# Fitting a minibinder to the strand and loops of an SH3 protein

A phenylalanine on a beta strand sat at the heart of the binding site on an SH3 domain-containing protein from Chitinimonas. Its ring offered a nonpolar surface, the valine next door offered backbone hydrogen bonds, and loops rich in charged residues lay around them. A 93-residue minibinder was mutated against this site, with each round building on the best design so far, called the parent sequence. All structures and outcomes here came from a computational model, so they are plausible predictions that no experiment has checked.

Target sequence: MRLALFSKGIAAGLLGLAAISATALEFRSVAEHGAVFYDTPSAQAKRLFVASKGLPVEVLVDNKDWLRVRDQSGALAWVEKKTLSAKRTVVVAQSKAEVRSAADIKASLLFTAEKAVLFDLLETGKTGWVKVRHRDGAMGYIRIEEVWGI

Starting binder: SEEEREERRRRLEEIAERFFEERGYEADGEAVEEDGYLTFRFRNAAAPEDDEDENNFVTIVDPNPWFSGREIDEEEESEEFRELLRGAYEKIQ

Backbone model:
């Protein structure tokens, strides 16, 4: 019994690939108007586009002074780290987003926002909801699936 | 509404065209709206017309609309947009 148990126990214990990394999606935003996005990590590289303040990007690679980032469409680019901010923002990812007075589908609808409307991200702690602020000061809650940048 | 979005697009396009034409650029087509983003493209007027070197172009991407679903302060939006144009121009020098 003990020898058989010892033999069985060894096979079972070993490799749960236990560490599913908590995938910390890392997001930044354009710090000031006029951030340049490049095809390679060089100021002499091909300029892809110039973006407005607050545009959210997902950081994929941190190469010291340069970040490789992905935008809402999945397009890839390189950008200087110094032109990005740790301030979090989101954009409406669907044809519209409903902004509500509380993190509840039955809460009062405050307004709707069209695709690509930019919000500051204030809170992420309520399941399925984020708290946001529009540049005009209006605040509310949006369903996570209606935005990009989290 | 569609009409309000179109009027806004035309207003911003006119601002961008005036800004860049004063600085030796010319519009490379009309402003394009895709997935809510406005895209403006300008070409260095001194470059040959068939020159496809991307360094002779500037493409500006603006998440649009800035004030969707709410009344827009057009003067404030126009000034913010001019800041974007200035920032873009400084970077392509």

At the start, T59 and V61 on the binder's strand 4 rested against that phenylalanine, target F49, and paired with the backbone of target V50. The binder's helix 2 lay across target H33, V36, V50 and S52. Around the rim, binder R5, D35, R70 and E80 formed salt bridges with target E114, K115, D136 and R135, respectively.

## The central strand and its surroundings

Round 1 introduced T59W in strand 4, and predicted affinity was lower. Like the threonine, the tryptophan lay against target F49 and kept the backbone pairing with V50, so the large ring found no new partner. Elsewhere, binder F67 lost contact with target H134. The extra bulk may have shifted how the binder sat, and the mutation was dropped.

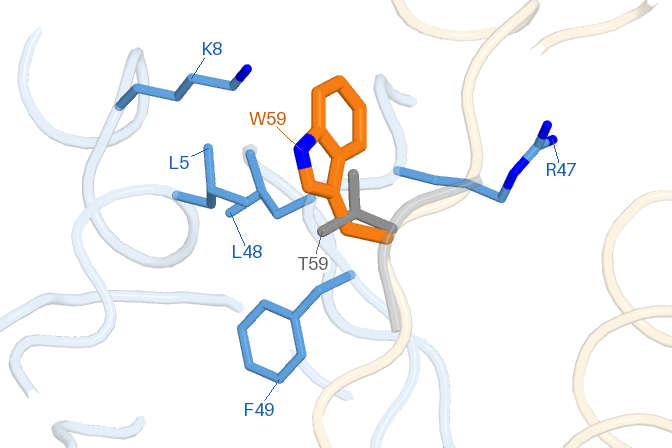
T59W near target R47, L48 and F49, with the old side chain in gray, the new one in orange and the target's residues in blue. Here and below, any dashes link polar atoms that lie close in one sampled model; the text counts only contacts that most of the models share.

In round 2, the loop mutation G36Q was computed to be strongly unfavorable. The glycine had only grazed target K115 and A116, whereas glutamine pressed against both and reached Q72. Glycine can adopt backbone shapes that other residues resist, so the added contact may have come at the price of a strained or crowded loop. The parent sequence kept G36.

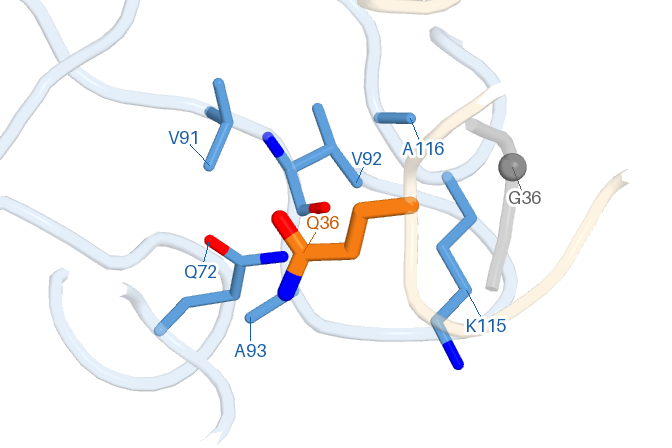
G36Q beside target Q72, V91, K115 and A116.

Round 3 combined a loop mutation with one in helix 2, N64Y+E80G, and gave much lower predicted affinity. Binder N64 had brushed target K115 and A116, and the tyrosine settled against E114 instead. Binder E80 had hydrogen-bonded to target H33 and formed a salt bridge with R135, both of which glycine gave up. Losing those bonds while putting a flexible residue in a helix was a plausible cause, although the tyrosine could also have contributed. Neither mutation was kept.

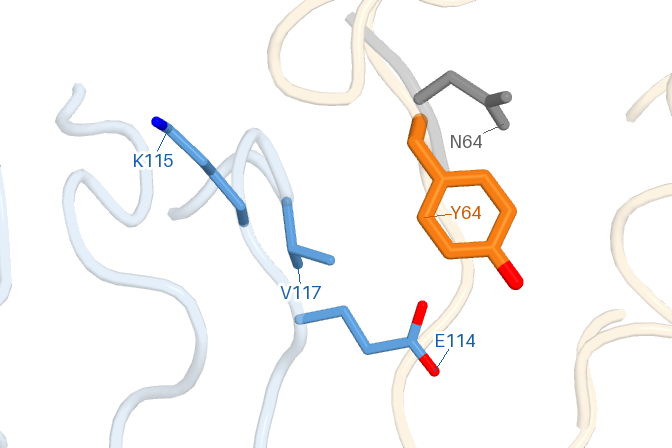
N64Y with target E114, K115 and V117.

## The face of helix 2

Predicted affinity was higher with G87A in round 4. Glycine had made only glancing contact with target H33 and G34, while alanine's methyl group rested on H33. Alanine also favors a helix, so it may have improved both shape and fit. Farther away, binder P63 met target L55, binder W66 met target R135, and binder F67 moved from target H134 to E114. G87A joined the parent sequence.

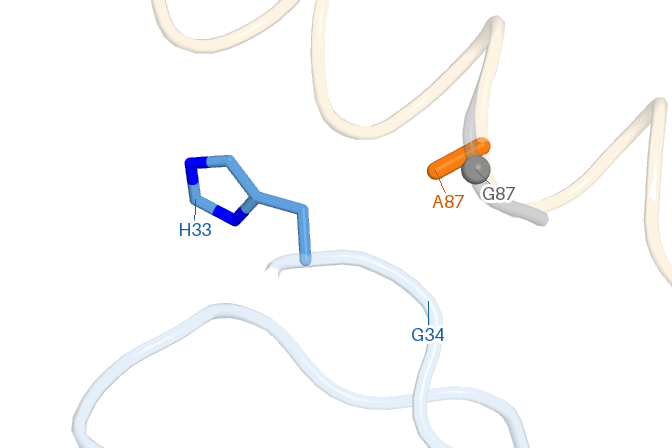
G87A next to target H33 and G34.

Round 5 changed the next residue with A88Y, which was computed to be highly unfavorable. Alanine had sat against target V50. Tyrosine kept that contact, reached V36 and hydrogen-bonded to R47, but among other shifts, binder V61 lost its backbone hydrogen bond with target S52. A large ring here may have wedged the helix outward and disturbed the strand pairing, so A88 stayed.

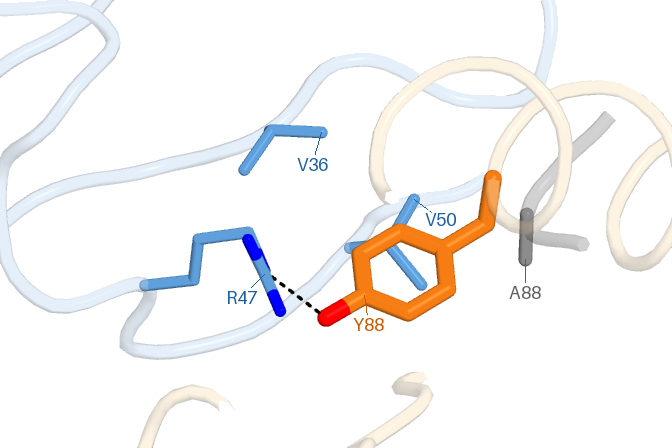
A88Y among target V36, R47 and V50.

L84F, in round 6, left predicted affinity about the same. Leucine had contacted target H33 and S52, and phenylalanine added V50 and A51. Meanwhile, binder K91 still touched target G34 but lost its hydrogen bond to that backbone. The position appeared to have room for a ring without gaining from it, and leucine was retained.

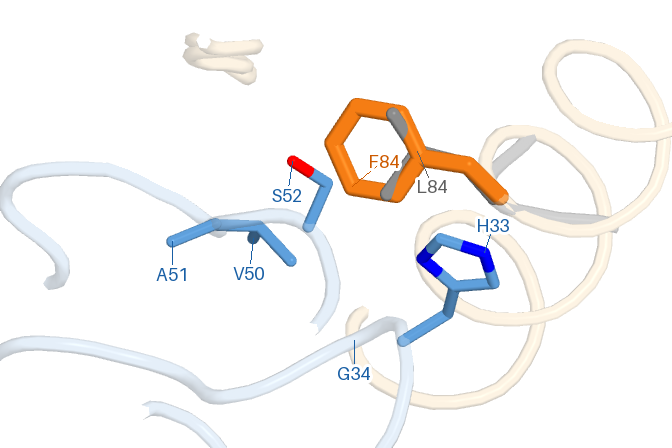
L84F with target H33, G34, V50, A51 and S52.

Round 7 paired mutations in helices 1 and 2, R5L+A88R, and predicted affinity was far lower. The model could not place this binder reliably, leaving its new contacts unknown. Leucine could not have replaced the salt bridge from binder R5 to target E114, and arginine put a long, charged side chain where alanine had met target V50. Crowding at position 88 would agree with A88Y, but either mutation could have been responsible. Both were discarded.

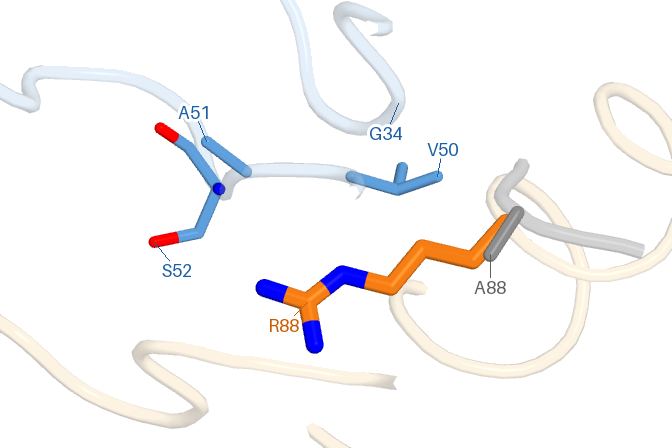
A88R with target G34, V50, A51 and S52.

## Strand 4 and the polar rim

In round 8, E54K+I60A was computed to be unfavorable. Binder E54, in a loop, had lain against target K46, while lysine found no lasting partner, perhaps because like charges repelled. In strand 4, isoleucine and alanine alike only skimmed target V50, though the smaller residue may have supported the binder's fold less well. The loop from binder P63 to F67 also changed partners. The two mutations' effects could not be separated, and the parent sequence stood.

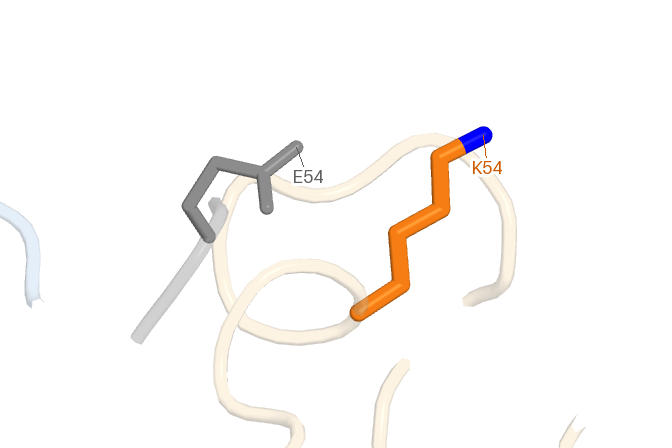
E54K, with the old binder laid onto the new pose and no target residue near enough to draw.

The loop mutation N55D was computed to be roughly neutral in round 9. Asparagine had hydrogen-bonded with target R47, whereas aspartate hardly reached it. A negative charge near an arginine thus produced no salt bridge, and the lost bonds seemed to matter little. N55 remained.

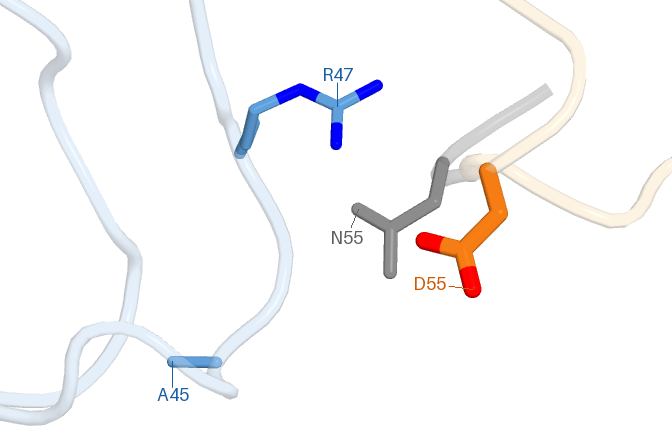
N55D near target A45 and R47.

Round 10 tested R5I+L84E, with lower predicted affinity as the result. Isoleucine gave up the salt bridge to target E114. Glutamate stayed against target H33 and hydrogen-bonded to S52, but binder V61 and K91 lost their bonds to the backbones of target S52 and G34. The cost may have come from the missing salt bridge, from a charge where leucine and phenylalanine had both fitted, or from both. The pair was set aside.

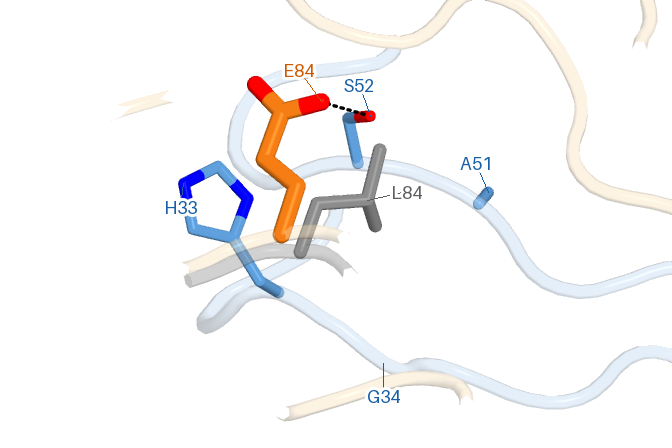
L84E beside target H33, G34, A51 and S52.

With I60Q in round 11, predicted affinity was much lower. Isoleucine had scarcely met target V50, while glutamine leaned on F49 and paired with the V50 backbone. Those gains did not explain the result, although binder D35 also lost its salt bridge to target K115. Isoleucine is nonpolar and well suited to strands, so it may have held strand 4 in shape, a reading also consistent with the round containing I60A. It was kept.

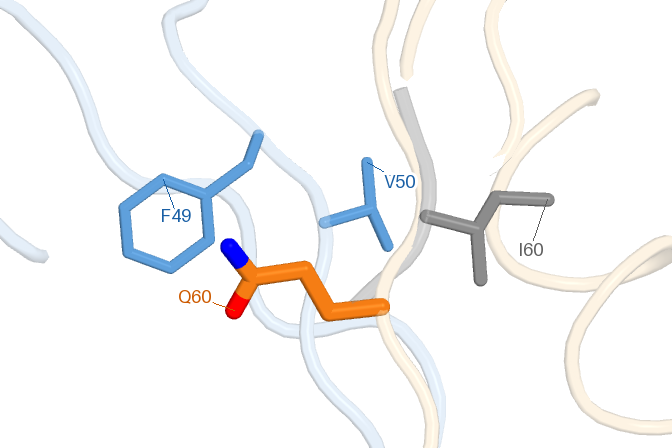
I60Q alongside target F49 and V50.

## The loop facing target D136

Round 12 brought R70F, and predicted affinity was essentially unchanged. Arginine had touched target F111 and formed a salt bridge with D136, whereas phenylalanine lay against H134 and D136. Among other shifts, binder N64 gained hydrogen bonds to target E114 and K115, while binder D62 lost its bond to target S52. These changes may have cancelled out, and the mutation was not adopted.

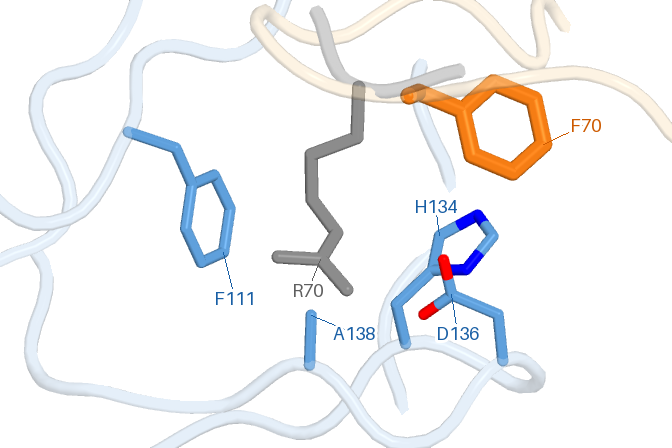
R70F with target F111, H134, D136 and A138.

At the same position, R70Y was computed to make little difference in round 13. Tyrosine kept contact with target D136 but lost the salt bridge and the contact with F111. Since both aromatic replacements were tolerated, this salt bridge probably contributed little, as is common for charge pairs exposed to water. The parent sequence retained R70.

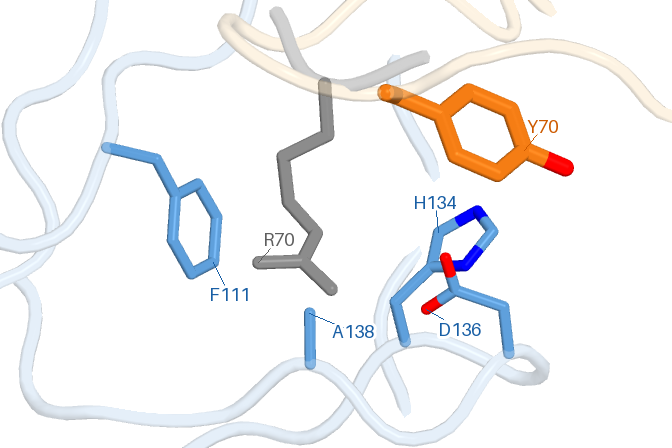
R70Y with target F111, H134, D136 and A138.

## Along strands 3 and 4

In round 14, F57I in strand 4 was computed to be favorable. Phenylalanine had only brushed target R47, and isoleucine had no consistent target contact, so the benefit was probably indirect. Nearby, binder N55 gained hydrogen bonds to the backbones of target A45 and R47, while contacts shifted along binder W66 to S68. The branched side chain may have steadied the strand and positioned the loop before it. F57I was carried forward with G87A.

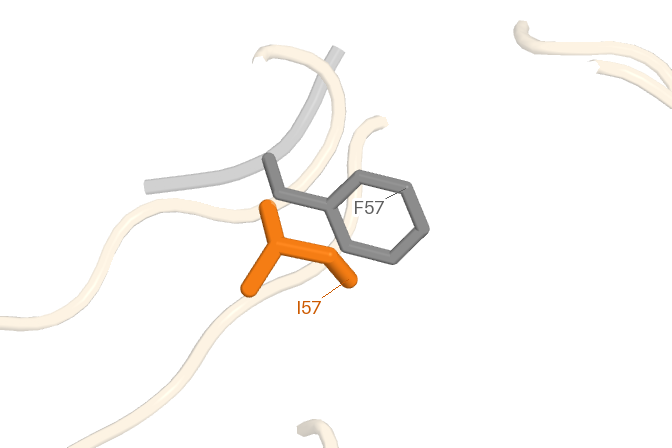
F57I, with no target residue close enough to be shown.

Round 15 made Y37F+D62W, in strands 3 and 4, and predicted affinity was higher. Without its hydroxyl, the ring at position 37 left target Q72 but stayed against the nonpolar L55 and A116. At position 62, a hydrogen bond to target S52 gave way to tryptophan packing against H33 and S52. Binder F67 gained contacts with target D136 and A138, while the losses included binder V61's backbone bond to target S52 and binder A87's contact with target H33. Broader aromatic packing may have outweighed those losses, but neither mutation was tested alone. Both were kept.

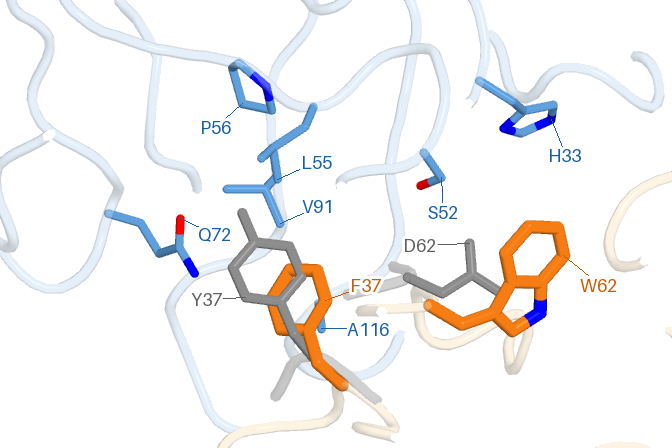
Y37F+D62W with target H33, S52, L55, Q72 and A116.

## The whole interface

The best design carried Y37F+F57I+D62W+G87A. Its predicted affinity was much higher than that of the starting binder, and its interface was modelled with confidence.

Final binder: SEEEREERRRRLEEIAERFFEERGYEADGEAVEEDGFLTFRFRNAAAPEDDEDENNIVTIVWPNPWFSGREIDEEEESEEFRELLRAAYEKIQ

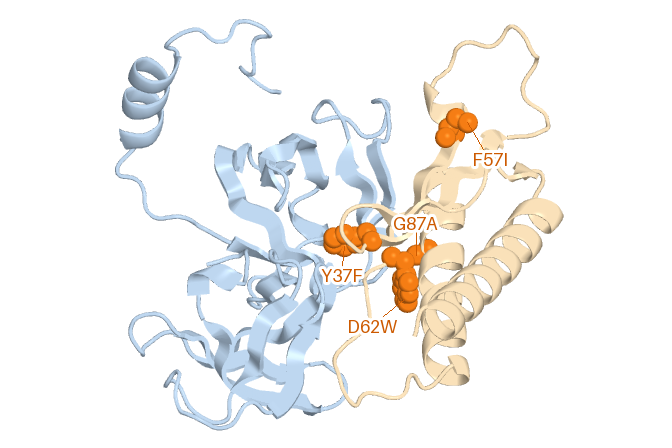
The final complex, with the target in pale blue, the binder in pale orange and the side chains that differ from the start as orange spheres.

For this target, the predictions favored a binder strand paired with the backbone of target V50, with compact T59 and V61 against target F49. Isoleucine suited binder positions 57 and 60, apparently as support for that strand. On helix 2, alanine was preferred at 87 and 88, while position 84 accepted leucine or phenylalanine. As a pair, binder F37 against target L55 and A116 and binder W62 against target H33 and S52 were also favored.

At the rim, the best model kept salt bridges from binder R5, D35, E54 and E80 to target E114, K115, K46 and R135, though their individual worth was not isolated. Binder positions 55 and 70 tolerated the replacements tried. The predictions argued against large rings at binder positions 59 and 88, and against glutamine in place of G36 or I60. Several of those mutations added target contacts and still lowered predicted affinity, which suggested that a side chain had to suit the binder's own shape as well as the surface it faced.